# Mutating a minibinder against MutT4

The surface this binder covers on the putative mutator protein MutT4, from Actinomycetes, includes a glutamate-rich helix, several strands and the loops around them. It mixes many charged side chains with patches of hydrophobic ones.

Target sequence, possibly a single domain of the protein: MTEYAAEPLAADSRGNLLVSFTPGREDSPPRDAPVPVALAALWHEGCVLMVHDRYRASWELPGGGIEPGESARETAVRELFEESGQVPDGVLRFVGHAGFVLASDQRREYGALFAGDARTRRDFEPNDEISAICWWDLRSPLPGRVALLDVHLARLSRESVPRPAGHPLT

Starting binder sequence: QPYYSAKYLSAEEREERRRALESNPPARLKAAMRRLIARIREVFLRIFARNGLDPDRAVDFLRELFRAVREA

In silico complex, binder last:
């Protein structure tokens, strides 16, 4: 399916758009654009894990590029640990594919969204990419910029329960 | 900017990163080692999950193991 949403689901201040979200099967990604990234929404006691990206200077879901020989699921778990020091309690569930239109080149791409729960909150040491992490209740103010696309995806992951493919969330 | 988060990169930026790694053997080795470590961690996480053990113990075990190897 190659459709765009008539109006975006979310937009950030840099002009990136979240234009679709397709629940479905992890092994049947959309074919009309690449799936170069995976994201993880990790929850603990009603709070979602956010990471502060030094380059974009914003609070975001953990995530990043799928590397050669890596699945989207493996990417989500790897990036979750590398960017935050956190690990899931059990296996992440697949939530769906988020469709983006990027401001930089107006290209479409998808991100594979996974979600799960942590048993504990581990300490994190900042690195060259990530300056801080936060377990966020989606209400309290965060210092600085928050990536609105990632916030929308976090909310979708909280509502996630296994469903038939193609059923819209909101 | 080398190796910041790959989210929201243009197709050309992604291709540039790929070419830079291909032409830089030390960087390729570093990336391969990082991926190997991540795969080992995932194996231990799965083993601990299958046995009902706390996943943080898998992370702590691997941290101690890598420290012990480095100091030997």
């Amino acid at each position: 399916m190659t459709e765009y949403a008539a109006e975006p689901l979310a937009a950030d201040s840099r002009g990136n758009l979240l234009v679709s979200f397709t629940p479905g099967r992890e092994d049947s990604p959309p074919r009309d654009a690449p799936v170069p990234v995976a994201l993880a929404a990790l929850w603990h006691e009603g709070c979602v894990l956010m990471v502060h990206d030094r380059y974009r200077a914003s609070w975001e879901l953990p995530g990043g590029g799928i590397e050669p020989g890596e699945s989207a699921r493996e990417t989500a778990v790897r990036e979750l640990f590398e960017e935050s020091g956190q690990v899931p309690d059990g296996v992440l569930r697949f939530v769906g594919h988020a469709g983006f239109v990027l401001a930089s080149d107006q290209r479409r791409e998808y991100g594979a969204l996974f979600a799960g729960d942590a048993r504990t909150r581990r300490d994190f040491e900042p690195n060259d990419e990530i300056s801080a992490i936060c377990w966020w209740d989606l209400r309290s103010p965060l210092p600085g910029r928050v990536a609105l696309l990632d916030v929308h995806l976090a909310r979708l992951s909280r509502e996630s329960v296994p469903r038939p493919a193609g059923h819209p969330l909101t | 900017q080398p190796y910041y988060s790959a989210k929201y990169l243009s197709a050309e930026e992604r291709e540039e990163r790929r070419r830079a790694l291909e032409s830089n053997p030390p960087a390729r080795l570093k990336a391969a080692m990082r991926r190997l470590i991540a795969r080992i961690r995932e194996v231990f996480l799965r083993i601990f999950a299958r046995n009902g053990l706390d996943p943080d113990r898998a992370v702590d075990f691997l941290r101690e193991l890598f420290r012990a190897v480095r100091e030997a």

The binder has 72 residues, forming an N-terminal loop and three helices. Each mutant is made from the current lead, the best design so far, and compared with it. All structures and outcomes here are computed, and none comes from an experiment.

## Leu45Tyr

Problem: What does Leu45Tyr do in the binder's second helix?

Solution: The mutant ranks worse. Leucine rests against the target's Val87, and tyrosine keeps that contact while reaching Pro88. Binder Asp54 also gains a salt bridge to target Arg119. The added contacts do not explain the loss, though a large ring with a polar tip may fit here less well than leucine.

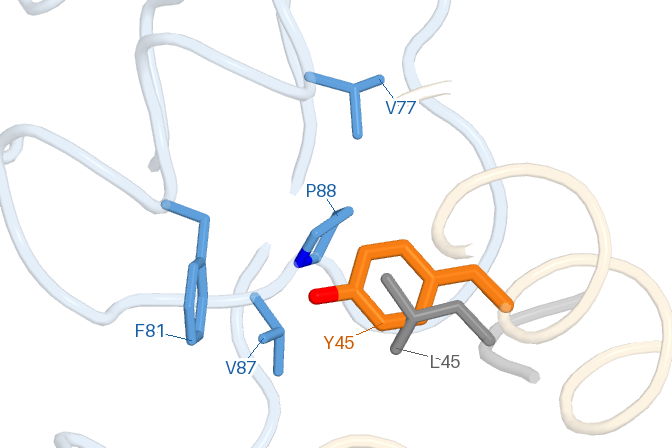
Leu45Tyr near target Val77, Phe81, Val87 and Pro88, with the old side chain gray, the new one orange and target residues blue. Here and below, any dashes link polar atoms that lie close in one sampled model; the text follows the consensus of the predictions, so the two can differ.

## Tyr4Pro

Problem: How does Tyr4Pro in the binder's N-terminal loop fare?

Solution: It is predicted to destabilize the complex greatly. Tyrosine lies against the target's Tyr55, whereas the mutant cannot be placed reliably. Proline removes the aromatic ring and restricts the backbone, which may disturb the neighboring loop residues.

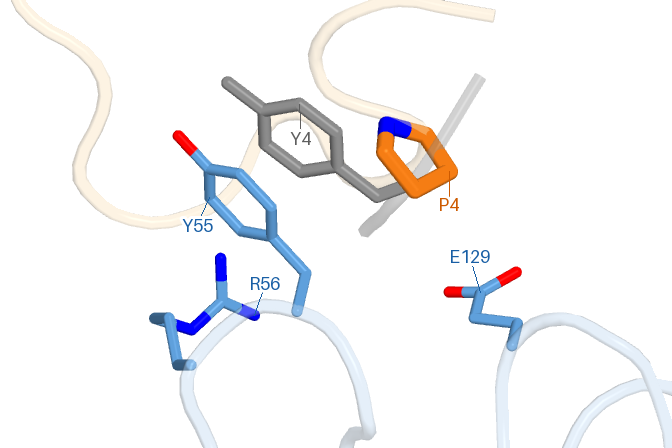
Tyr4Pro with target Tyr55, Arg56 and Glu129.

## Asp60Leu and Arg63Leu

Problem: What follows from Asp60Leu and Arg63Leu together in the binder's third helix?

Solution: The result is a large predicted loss, with no trustworthy binding pose. In the current lead, Asp60 forms a salt bridge with the target's Arg122, and Arg63 sits near that same positive charge. Leucines remove the attraction along with the possible repulsion. This spot may need polar partners, but neither mutation is tested alone.

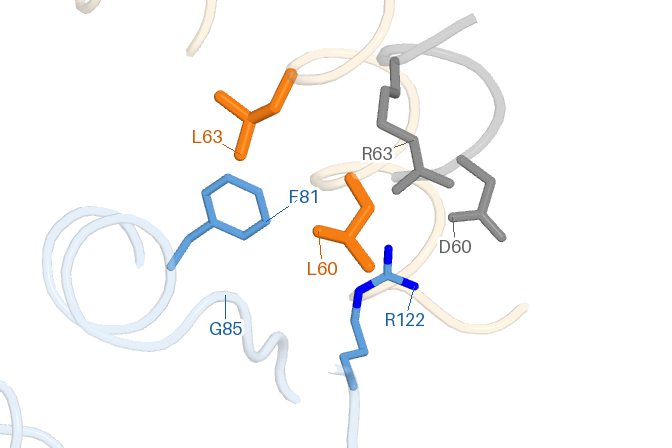
Asp60Leu and Arg63Leu with target Phe81, Gly85 and Arg122.

## Leu62Phe

Problem: How does the complex respond to Leu62Phe in the binder's third helix?

Solution: The mutation is predicted to stabilize it, and the mutant becomes the current lead. Leucine makes no consistent target contact, but phenylalanine reaches the target's Phe81, plausibly covering more of that hydrophobic ring. Binder Phe66 now meets target Glu82 and binder Arg70 pairs with target Asp128, while binder Asp56 loses its hydrogen bond to target Thr120.

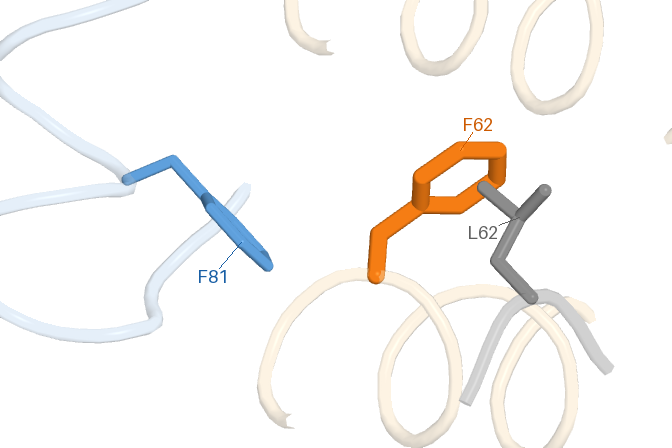
Leu62Phe beside target Phe81.

## Lys7Arg and Leu21Ile

Problem: What comes of combining Lys7Arg in the binder's loop with Leu21Ile in its first helix?

Solution: The pair is predicted to be deleterious. Lys7 lies against the target's Leu39 and Gly63, hydrogen-bonds to the Leu61 backbone and forms salt bridges with Glu60 and Asp150. Arginine keeps most of this but loses Glu60, and binder Tyr4 leaves target Tyr55. Position 21 has no lasting target contact in either form, so arginine's broader tip is the likelier cause, though it is not isolated.

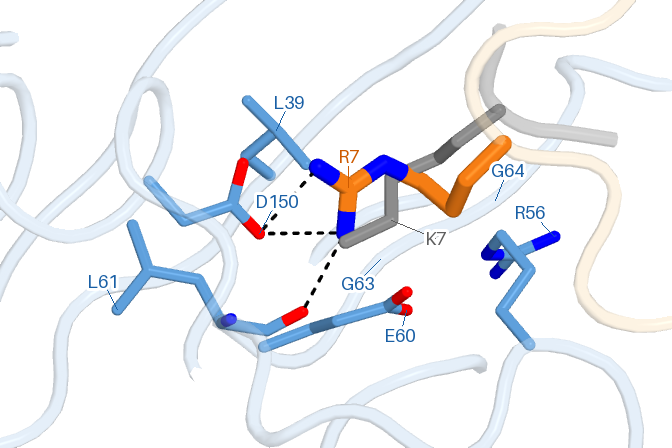
Lys7Arg with target Leu39, Glu60, Leu61, Gly63 and Asp150.

## Ala6Gly

Problem: What is the effect of Ala6Gly in the binder's loop?

Solution: It is predicted to be neutral, so the current lead stays. Alanine only grazes the target's Val37, Gly64 and Gly65, and glycine still brushes Val37 and Gly65. Binder Pro2 replaces Tyr4 against target Tyr55. The methyl group seems to contribute little.

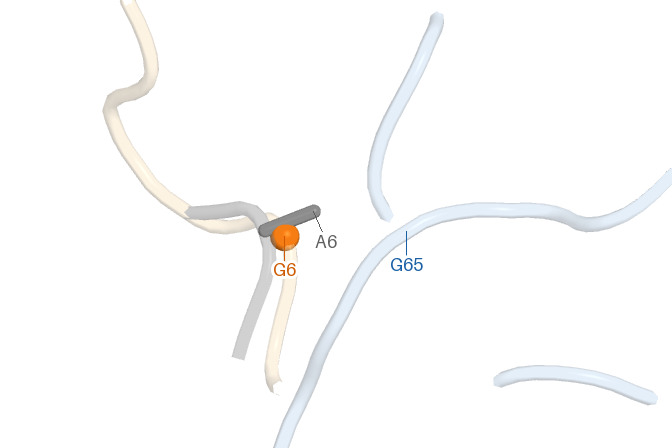
Ala6Gly beside target Gly65.

## Phe66Tyr

Problem: How does Phe66Tyr in the binder's third helix compare?

Solution: It brings a predicted gain and is carried forward. Both rings lie against the target's Glu82, so the contacts do not explain the difference. A hydroxyl may suit these charged surroundings, although no new hydrogen bond appears.

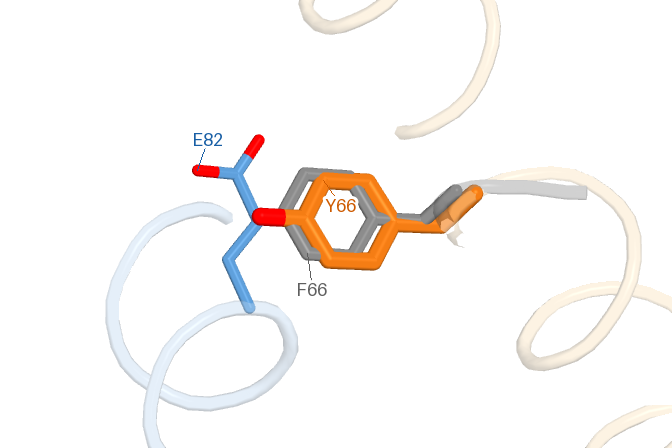
Phe66Tyr beside target Glu82.

## Arg14Met and Arg39Asn

Problem: What happens with Arg14Met in the binder's first helix and Arg39Asn in its second?

Solution: The mutant ranks far worse. Arg14 touches the target's Pro36 and pairs with Glu109, while Arg39 pairs with Glu74 and hydrogen-bonds to the Gly69 backbone. The uncharged replacements only skim the target, and binder Arg34 also loses its salt bridge to target Glu67. Lost charge pairing probably matters, but the share of each mutation is unknown.

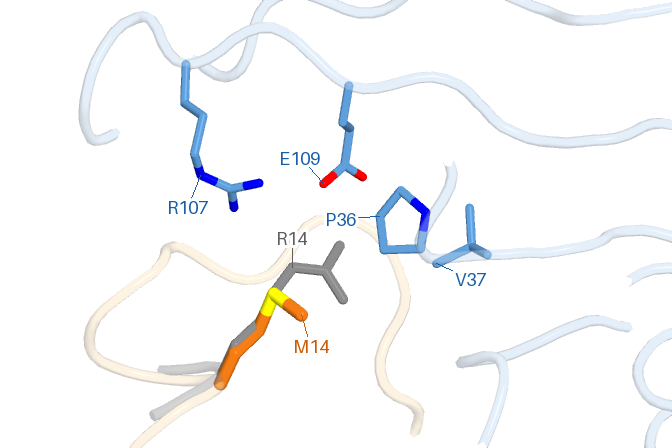
Arg14Met with target Pro36, Val37, Arg107 and Glu109.

## Leu45Tyr with Phe62 and Tyr66 present

Problem: What does Leu45Tyr do in a binder that carries Phe62 and Tyr66?

Solution: It is predicted to destabilize the complex. Tyrosine touches the target's Val87 just as leucine does, and binder Tyr8 and Tyr66 gain contacts with target Arg56 and Phe81, respectively. Again, the contacts leave the loss unexplained.

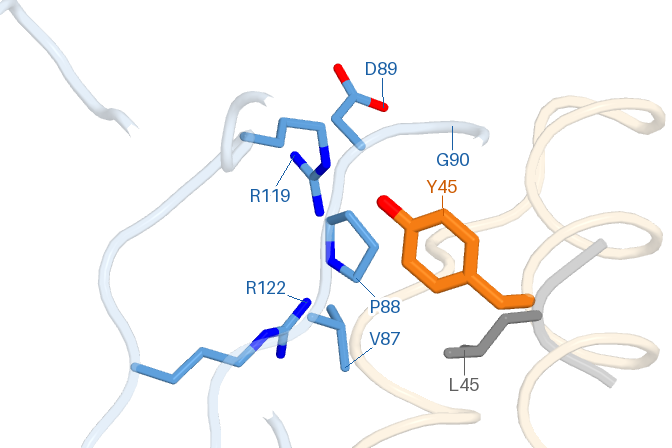
Leu45Tyr with target Val87, Pro88, Asp89, Gly90, Arg119 and Arg122.

## Arg41Ile

Problem: Where does Arg41Ile in the binder's second helix leave the design?

Solution: The outcome is a predicted loss. Arginine lies against the target's Phe81, and isoleucine touches both Phe81 and Val77. However, binder Glu42 loses target Val77, and binder Leu45 shifts from target Val87 to Pro88. The branched side chain may alter how the helix sits.

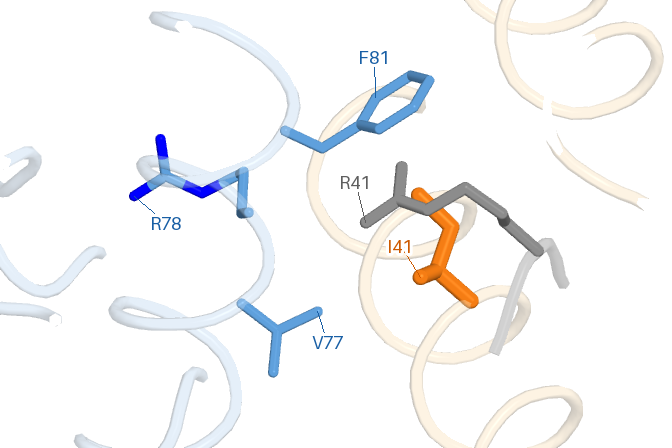
Arg41Ile with target Val77, Arg78 and Phe81.

## Arg35Tyr

Problem: How does the binder fare with Arg35Tyr in its second helix?

Solution: The mutation is predicted to be strongly deleterious. Arginine lies along the target's Glu67 and Glu70 and forms a salt bridge with Glu67. With tyrosine, the binder's placement becomes uncertain, plausibly because a neutral ring cannot complement this acidic loop.

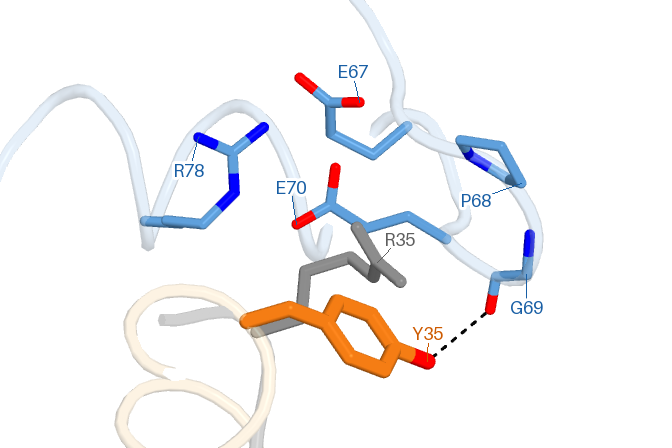
Arg35Tyr with target Glu67, Pro68, Gly69, Glu70 and Arg78.

## Lys7Val and Arg34Gln

Problem: What results from Lys7Val in the binder's loop plus Arg34Gln in its second helix?

Solution: The pair ranks far worse and yields no dependable pose. Lys7 pairs with the target's Glu60 and Asp150, and Arg34 with Glu67 and Glu82. Short, nonpolar valine and neutral glutamine can form no salt bridges, so either or both could be responsible.

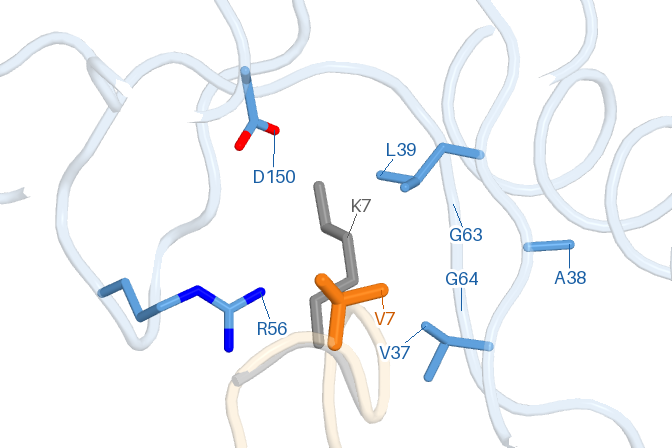
Lys7Val with target Val37, Leu39, Arg56, Gly63 and Asp150.

## Glu42Tyr

Problem: What does Glu42Tyr do in the binder's second helix?

Solution: It produces a large predicted loss. Glutamate rests against the target's Val77, and the tyrosine mutant has no reliable placement. That modest contact hardly explains so large an effect, although the ring may be too bulky here.

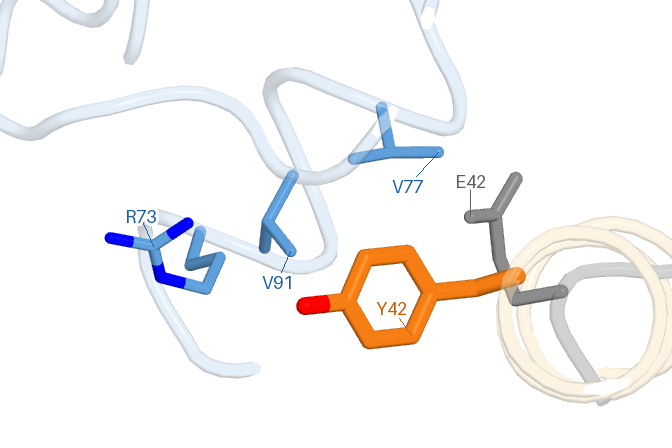
Glu42Tyr with target Arg73, Val77 and Val91.

## Gln1Glu and Ser5Asn

Problem: How do Gln1Glu and Ser5Asn in the binder's loop fare together?

Solution: They are predicted to be beneficial, and both enter the current lead. Position 1 has no persistent target contact before or after. Ser5 hydrogen-bonds to the target's Arg56 and the Gly63 backbone, whereas asparagine bonds to Asp53 and Arg56 and lies against Arg56. Binder Tyr4 loses target Tyr55, and binder Lys7 loses a backbone hydrogen bond to target Arg56. An amide, able to donate and accept hydrogen bonds, may suit these oppositely charged partners, but Glu1 could also contribute.

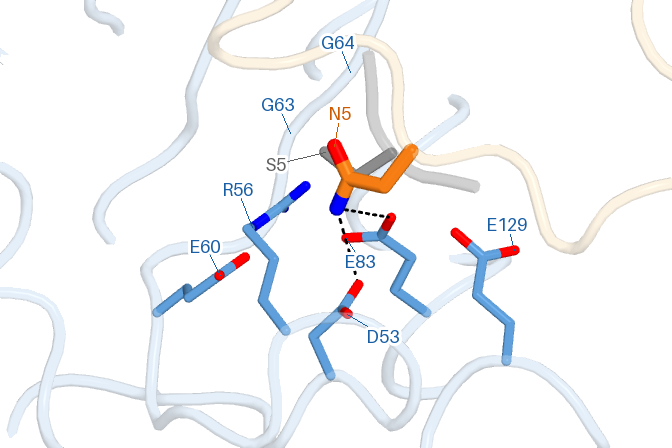
Ser5Asn with target Asp53, Arg56, Glu60, Gly63 and Glu129.

## Leu45Tyr with Glu1 and Asn5 present

Problem: What does Leu45Tyr do once the binder also carries Glu1 and Asn5?

Solution: Here it ranks far worse. The contact with the target's Val87 survives, and binder Asp56 gains a salt bridge to target Arg119. But binder Phe62 leaves target Phe81, and binder Arg70 loses target Asp128 and Glu129. The larger ring may displace the neighboring third helix.

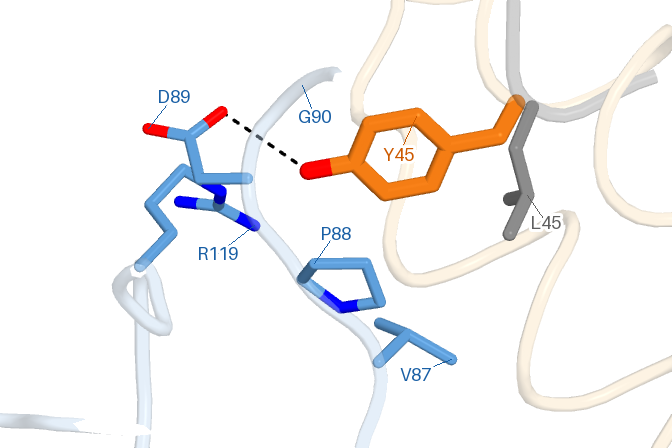
Leu45Tyr with target Val87, Pro88, Asp89, Gly90 and Arg119.

## Arg14Lys and Val59Leu

Problem: What is the effect of Arg14Lys in the binder's first helix with Val59Leu in its third?

Solution: The pair is predicted to destabilize the complex. Lysine retains the target's Pro36 and Glu109, and leucine retains Phe81, Val87 and Arg122. Among several shifts elsewhere, binder Asn5 trades target Asp53 for the Gly63 backbone, and binder Tyr8 loses target Leu102. Side-chain shape may matter even when the partners stay the same, but neither mutation can be singled out.

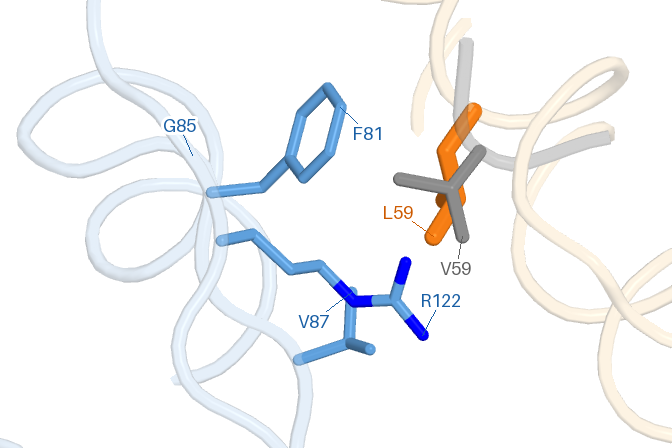
Val59Leu with target Phe81, Gly85, Val87 and Arg122.

## Glu22Arg and Leu45Tyr

Problem: What follows from Glu22Arg in the binder's first helix together with Leu45Tyr?

Solution: The combination is predicted to be strongly deleterious. Position 22 makes no regular target contact either way. Unlike leucine, Tyr45 only grazes the target's Val87 and its surroundings, and binder Val59 and Phe62 both lose target Phe81. This fits the earlier tyrosine results, though an effect of Arg22 cannot be excluded.

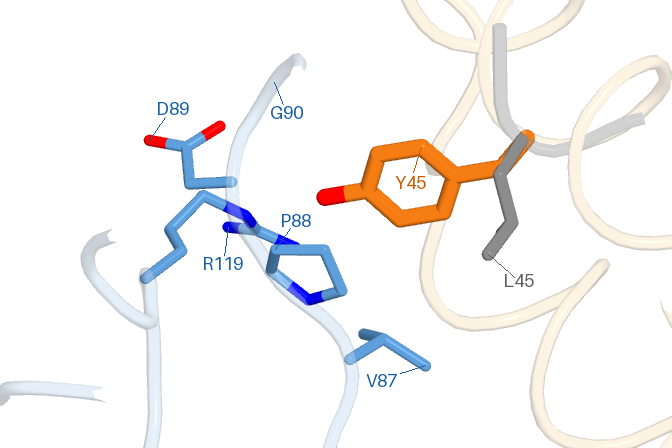
Leu45Tyr with target Val87, Pro88, Asp89, Gly90 and Arg119.

## The resulting design

The best design overall carries Gln1Glu, Ser5Asn, Leu62Phe and Phe66Tyr. It ranks far better than the start, and its interface is predicted with confidence.

Final binder sequence: EPYYNAKYLSAEEREERRRALESNPPARLKAAMRRLIARIREVFLRIFARNGLDPDRAVDFFRELYRAVREA

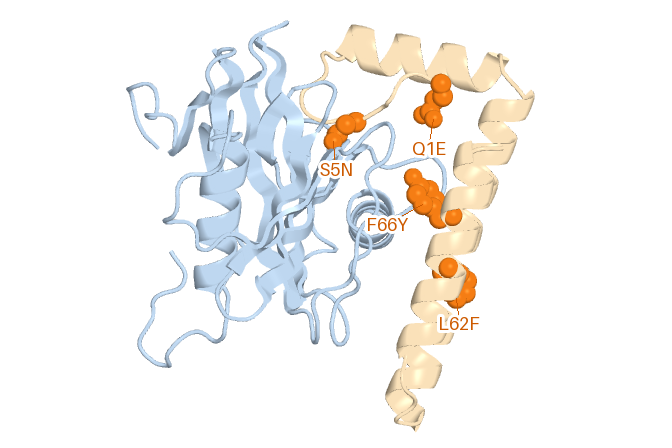
The whole final complex, with the target pale blue, the binder pale orange and side chains that differ from the start as orange spheres.

## What this target wants from a binder

The predictions favor positive side chains facing the target's acidic residues. Binder Lys7 pairs with target Glu60 and Asp150, and binder Arg14 with target Glu109. The binder's Arg34, Arg35 and Arg39 meet the target's Glu67, Glu74 and Glu82, while its Arg67 and Arg70 reach the target's Glu125, Asp128 and Glu129. Of these, only Arg35 is changed alone, so the others rest on paired mutations or modelled contacts. The target's Arg122 appears to prefer an acidic partner, supplied by binder Asp56 in the final design.

Around the target's Phe81 and Val87, the predictions favor closely fitted side chains: phenylalanine at binder position 62, leucine at 45, arginine at 41 and probably valine at 59, with tyrosine at 66 against target Glu82. In the binder's loop, Asn5, introduced with Glu1, links the target's Asp53 and Arg56, while Tyr8 covers the target's Phe100, Leu102 and Leu149.

The predictions disfavor proline at binder position 4, isoleucine at 41, tyrosine at 35, 42 or 45, and leucines at 60 and 63 together. They also argue against neutralizing the binder's salt-bridging residues, or assuming that lysine and arginine are interchangeable.